User: Which surface of the flagellar secretion chaperone FliS does this minibinder cover?

Target: MMNNPYLEIMVANANPVRLVIMLYEKAINCLENALEIGDTEDFDMQRSKYEEMGRALEIISVLDAILDMEKGGEIAKNLREIYRSLTDELTYQMLKEDKERLEKVVKILKNLKSAWEEVERIHYGKAQKVAPGV

Starting binder: MSLRAFIRFLLALLGGLGGDFADEMDDLEDDDDDEDNKEIRRYFQEIVEMLLSGDYDEEDREEMVELLAQMAEKRRRRRRRR

Folding the sequences together gives this model.
């Protein structure tokens, strides 16, 4: 078993918004891996594809579960609706693949991730963008 | 949409997770960063570490569910103490 000690340190030092962003990054990467595998008759690759989609589904389910509905009010309610729509779509994708719809899920996650990145910048750091450029 | 409106929208989405931007989000508890809030953060850190590792099995999933339940319980305790 390979443990990643850098991962442990990164998580320990991350503010709560950064933790959410890291989850978004993982979910997006999982779905992009599934898209890259695509249609296949190879059972091993097909299993890997659905494992990647299952991981993304689990991450989004956790994001839904951690919402503070009492403090978050209407906006937490709206975000929960988005998460549940995404998990419903991913569950359907495991039954009936649709590449274009899966790409839409990735786009929605990327837009939400960008929103959380702005929150992190404003709330935890007004640090200048260090050579963002690439 | 203006950058300021966008920022306010996103800060509202964070309600309760961060806990230290109360000026915009209204903090109803009378003590910040109490022991329950620290435990909620620790549980979330453990869940994130598991999910990012990609090397978790069914026993780990059961642990994640337990941690999520404990986070919810700690939030209810905070409300009840008020």
């Amino acid at each position: 078993m390979m443990n990643n000690p850098y991962l442990e340190i990164m998580v320990a030092n991350a503010n709560p918004v950064r933790l959410v962003i890291m989850l978004y990054e993982k979910a997006i990467n999982c779905l992009e891996n599934a898209l890259e595998i695509g249609d296949t008759e190879d059972f091993d690759m097909q299993r890997s594809k659905y494992e990647e989609m299952g991981r993304a589904l689990e991450i989004i389910s956790v994001l839904d579960a951690i919402l503070d509905m009492e403090k978050g009010g209407e906006i937490a309610k709206n975000l929960r609706e988005i998460y549940r729509s995404l998990t419903d779509e991913l569950t359907y994708q495991m039954l009936k693949e649709d590449k274009e719809r899966l790409e839409k899920v990735v786009k929605i996650l990327k837009n939400l991730k960008s929103a959380w990145e702005e929150v992190e910048r404003i709330h935890y750091g007004k640090a200048q963008k260090v050579a963002p450029g690439v | 949409m203006s950058l300021r409106a966008f920022i306010r929208f996103l800060l509202a989405l964070l309600g309760g997770l961060g806990g230290d931007f109360a000026d915009e989000m209204d903090d109803l508890e009378d003590d910040d960063d109490d022991e329950d809030n620290k435990e909620i953060r620790r549980y979330f850190q453990e869940i994130v570490e598991m999910l990012l590792s990609g090397d978790y099995d069914e026993e780990d999933r059961e642990e994640m569910v337990e941690l999520l339940a404990q986070m919810a319980e700690k939030r209810r305790r905070r409300r009840r103490r008020r």

Model: It covers a mostly helical, largely nonpolar surface that includes target L19, V20, L23, V62 and I66, with charged residues such as E58 and D68 nearby. All structures and changes in binding described here are computed predictions, unconfirmed by measurement.

User: What does the binder edit F21Y do? F21 sits in a loop, without steady target contact.

Model: The score is essentially unchanged, so the starting design stays. Y21 makes no steady contact either, although the pose shifts and binder R78 gains a salt bridge to target D68.

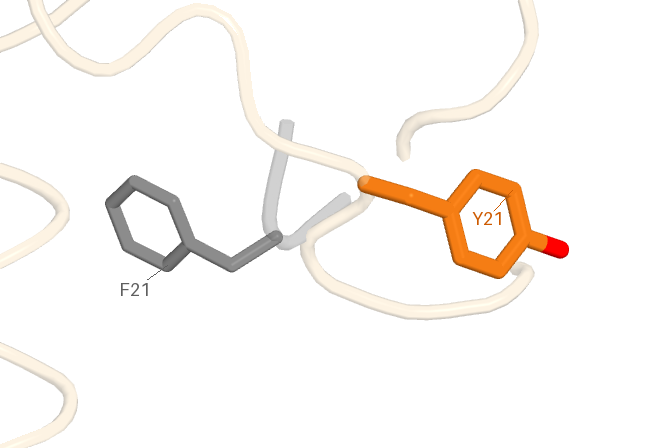
F21Y with the old binder overlaid on the new pose and no target residue close enough to draw; close-ups show old side chains gray, new ones orange and target residues blue. These views use one predicted model apiece and draw its polar contacts as dashes; some don't hold up in repeat predictions, and the text doesn't count them.

User: What about L10M, F21A and E49L together? L10, in helix 1, touches target A115, while E49, in helix 2, touches target L7, E8 and V11.

Model: This variant is superior by the score and becomes the current lead. The pose shifts, M10 meets target W116 and V119, and binder I7, F9 and L11 gain contacts. A21 makes none. L49 keeps target L7 and E8 without placing one negative charge beside another. Better packing and less repulsion may both help, but no edit is isolated.

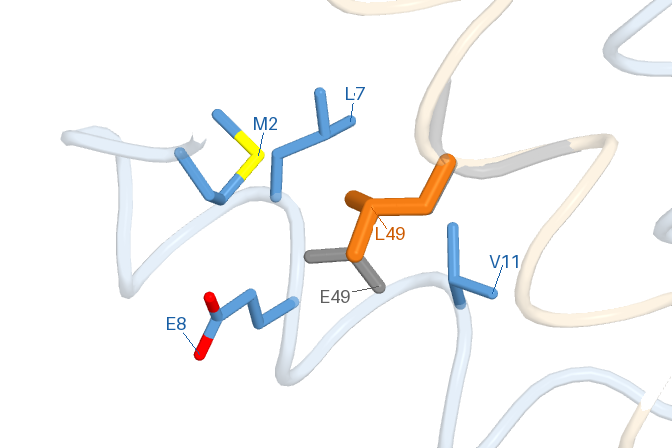
E49L beside target M2, L7, E8 and V11.

User: And R78I? This helix 3 arginine lies near target K71.

Model: The edit is computed to be favorable and is carried forward. I78 has no steady target contact, so the likely benefit is removing repulsion between two positive charges.

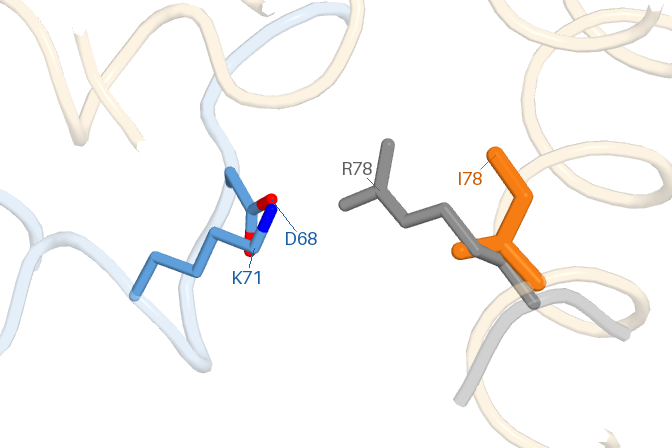
R78I with target D68 and K71.

User: How do F9Q, L13A and M71I fare? In helix 1, F9 touches target I75, and L13 touches target L67, G72, I75, A76 and W116, with a backbone hydrogen bond to D68. M71, in helix 3, meets target I66.

Model: Together they are superior by the score, and all three join the current lead. Q9 retains target I75, A13 retains A76 and the backbone bond, and I71 loses contact. Binder F6 and M10 now reach target I75, and binder L17 reaches I66, though binder L14 leaves P16. Smaller side chains may let their neighbors settle against the target.

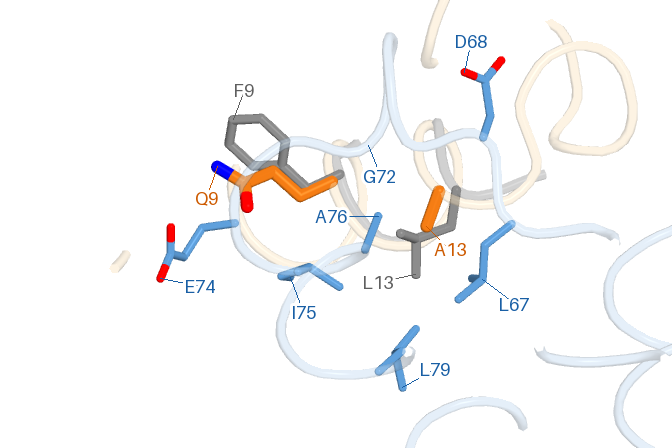
L13A and F9Q with target L67, D68, G72, E74, I75, A76 and L79.

User: Does D60E matter? D60, in helix 3, has no steady target contact.

Model: It is computed to be neutral and is not kept. The longer acid only grazes target M1.

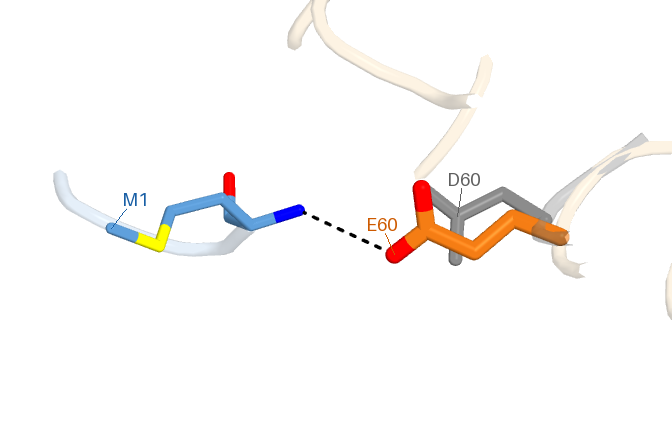
D60E near target M1.

User: What of L17I, where a loop leucine rests against target I66?

Model: The variant ties with the current lead, which stays. I17 also covers target I66, suggesting that either nonpolar shape fits. Binder L68 loses target V62 at no evident cost.

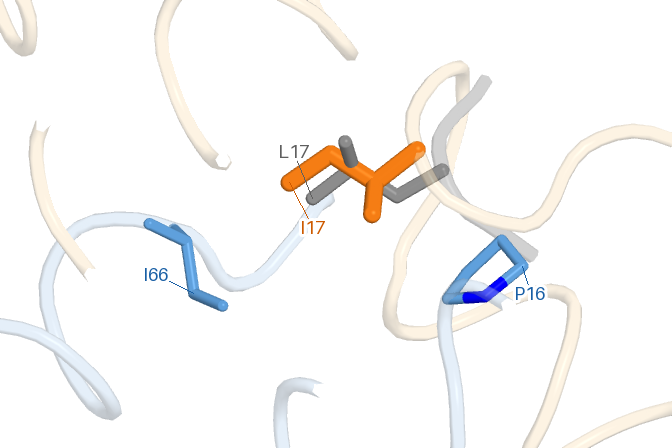
L17I with target P16 and I66.

User: Suppose L17I comes with D27E in the loop and M50I in helix 2. Neither D27 nor M50 holds a target contact.

Model: The score stays level, and nothing is adopted. I17 keeps target I66, E27 remains free, and I50 brushes target M1. Binder S53 gains M1 while binder L68 again loses V62, apparently minor changes.

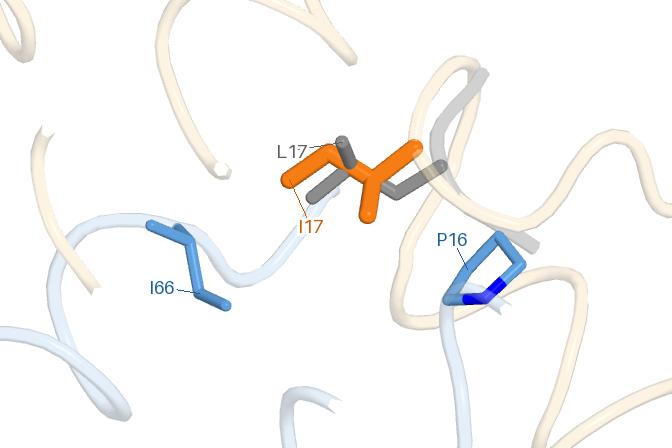
L17I, in the variant with D27E and M50I, beside target P16 and I66.

User: And L17I with G18A and E46R? Loop G18 skims target P16, H123 and Y124, while E46, in helix 2, has no steady partner.

Model: This combination is computed to be neutral, leaving the current lead in place. I17 and A18 both meet target P16, R46 grazes M1, and other binder residues reach M1 and H123. Binder L68 loses V62. The added contacts bring no net predicted benefit.

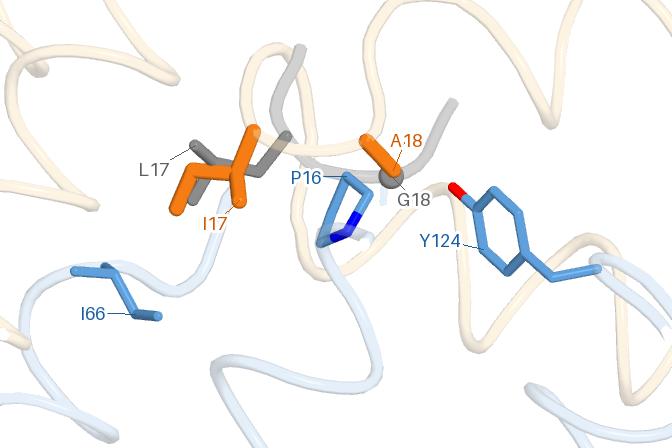
L17I and G18A with target P16, I66 and Y124.

User: What happens with L3P, D27E and D60E? Of the old residues, only L3, in helix 1, has a contact, with target I122.

Model: By the score there is little difference, so none is kept. P3 gives up target I122, E27 stays free, and E60 hydrogen-bonds to the backbone of target M1. Proline may be tolerated because so little helix precedes it.

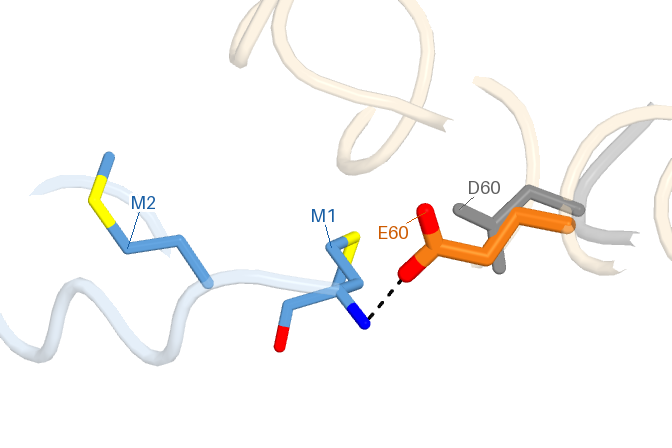
D60E with target M1 and M2.

User: Consider L14M, S53A and Y56F. L14, in helix 1, touches target V20 and W116. S53, in helix 2, touches target M2, and loop Y56 hydrogen-bonds to target E58.

Model: The set is computed to be unfavorable and is dropped. M14 adds target P16 and V17, but A53 only skims L7. F56 still touches target E58, yet lacks the hydroxyl for a hydrogen bond. Binder R75 also loses its bond to the target L67 backbone. These polar losses may outweigh the extra packing.

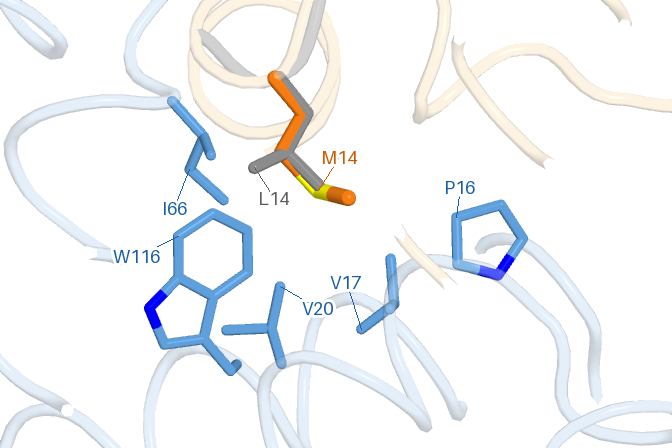
L14M with target P16, V17, V20, I66 and W116.

User: How about L3P, Q9A and E39L? L3 meets target I122, Q9 meets target I75, and E39, in helix 2, has no steady contact.

Model: The variant is comparable by the score and is not adopted. P3 and L39 make no steady contacts, while A9 still reaches target I75, suggesting that a small side chain suffices there.

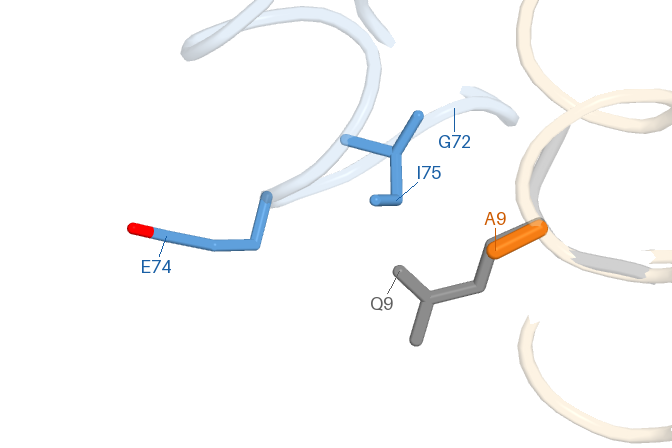
Q9A with target G72, E74 and I75.

User: What do L11F, G18D and L52Y do? L11, in helix 1, touches target V119 and H123, and G18 skims target P16, H123 and Y124. L52, in helix 2, lies against target L7, M22 and K26.

Model: The result is inferior by the score, so the current lead stands. F11 adds target V17 and Y124, D18 contacts P16, and Y52 adds hydrogen bonds to target E25 and K26. These gains do not explain the decline, though crowding by the rings or an acid against nonpolar P16 could.

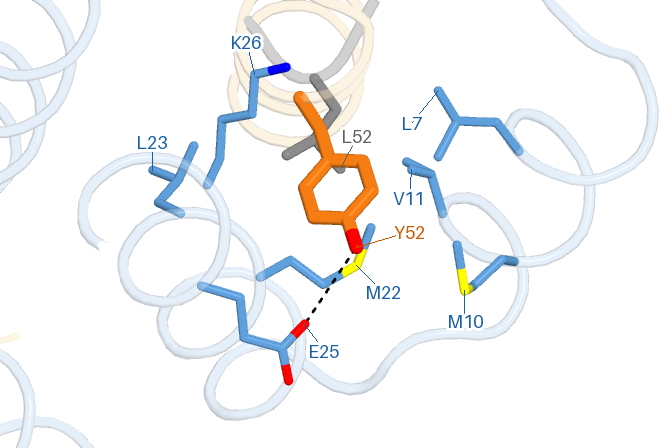
L52Y with target L7, M10, V11, M22, L23, E25 and K26.

User: And L14I, V48I and L68I? L14 touches target V20 and W116, V48 in helix 2 touches target L19 and L23, and L68 in helix 3 touches target V62 and A65.

Model: They are computed to be unfavorable together and are discarded. I14 adds target P16, I48 keeps its partners, and I68 retains only A65. Binder F44 loses target V20, and binder I47 loses V62. The new shapes may disturb the central packing despite similar chemistry.

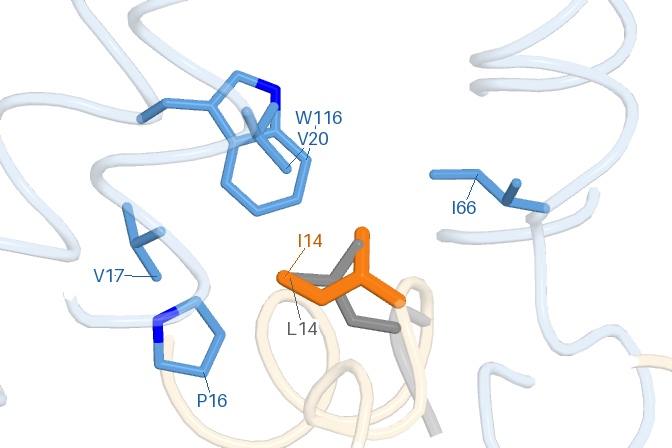
L14I with target P16, V17, V20, I66 and W116.

User: What about A12G, L14R and S53A? A12, in helix 1, touches target K71, L14 meets target V20 and W116, and S53 meets target M2.

Model: The score marks this variant as inferior, and it is set aside. G12 and R14 lose steady contact, A53 grazes target L7, and the pose shifts, taking binder I7 off target V119 and I122. Arginine probably suits that nonpolar patch poorly, and glycine may loosen the helix.

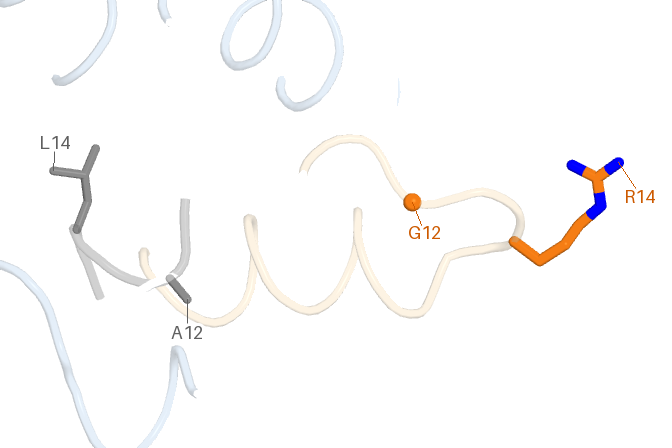
L14R and A12G with the old binder overlaid on the new pose and no target residue close enough to draw.

User: How do A21R, D23Q and L52I compare? In the loop, A21 brushes target H123 and D23 forms a salt bridge with target K71. L52 touches target L7, M22 and K26.

Model: Their combined effect is computed to be neutral, so the current lead remains. R21 and Q23 have no steady contacts, I52 keeps target L7 and M22, and binder L49 gains V11. The salt bridge seems dispensable in this setting.

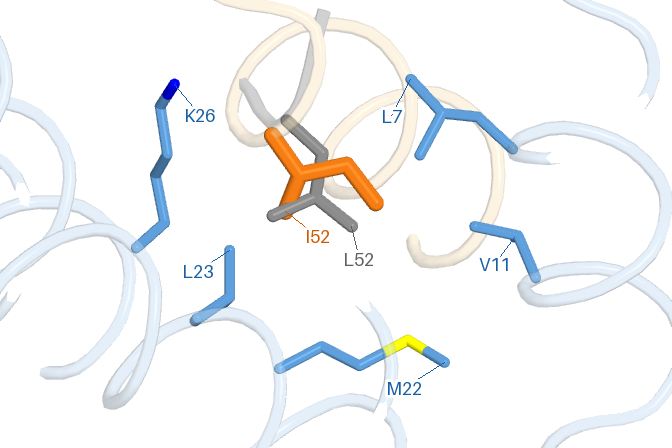
L52I with target L7, V11, M22, L23 and K26.

User: And Q9I, G18K and I47L? Q9 touches target I75, G18 skims target P16, H123 and Y124, and I47, in helix 2, touches target V62.

Model: This variant is inferior by the score and is not kept. I9 retains target I75, and the backbone of K18 hydrogen-bonds to Y124, but L47 hardly reaches V62. Looser packing there, or a large charged residue in the loop, may be responsible.

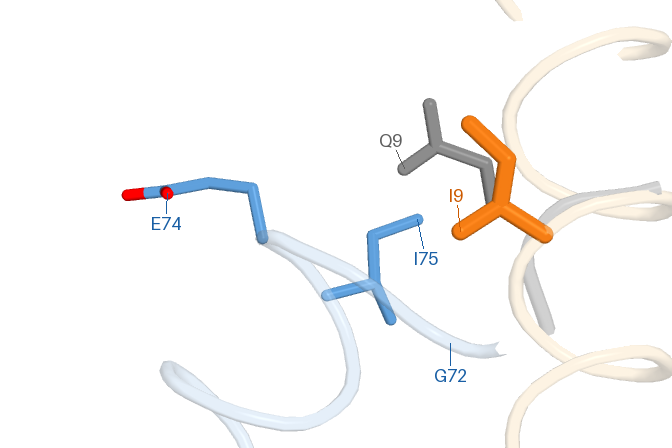
Q9I with target G72, E74 and I75.

User: Which design is best overall, and what does this target want?

Model: The best carries F9Q, L10M, L13A, F21A, E49L, M71I and R78I. It is far superior to the start by the score, with a confidently predicted interface.

Final binder: MSLRAFIRQMLAALGGLGGDAADEMDDLEDDDDDEDNKEIRRYFQEIVLMLLSGDYDEEDREEMVELLAQIAEKRRRIRRRR

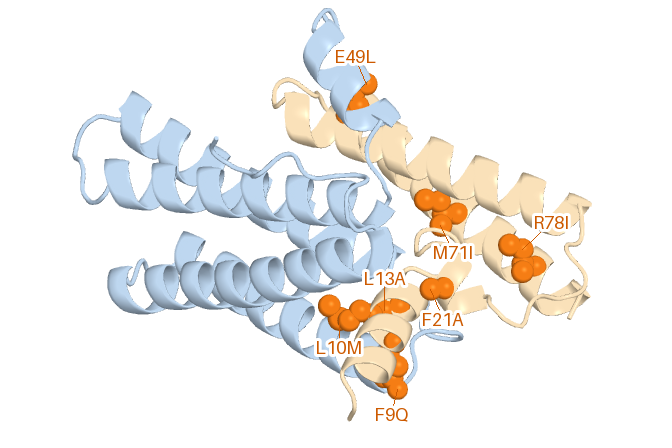
The final complex, with the target pale blue, the binder pale orange and side chains that differ from the start as orange spheres.

The predictions favor two nonpolar faces. In helix 1, binder I7, M10, L11 and L14 cover target V20, I75, W116 and V119, alongside a small residue at binder position 13. In helix 2, binder F44, I47, V48, L51 and L52 cover target L19, M22, L23, V62 and I66. Around these, the favored design keeps binder Y56 and R61 bonded to target E58, and binder R75 paired with target D68.

The predictions also favor avoiding like charges, with uncharged residues at binder 78 near target K71 and at binder 49 near target E8. Every variant that replaces binder L14 or puts a charge at binder 18 fares worse, though always alongside other edits. Extra contacts with target M1 bring no clear predicted gain.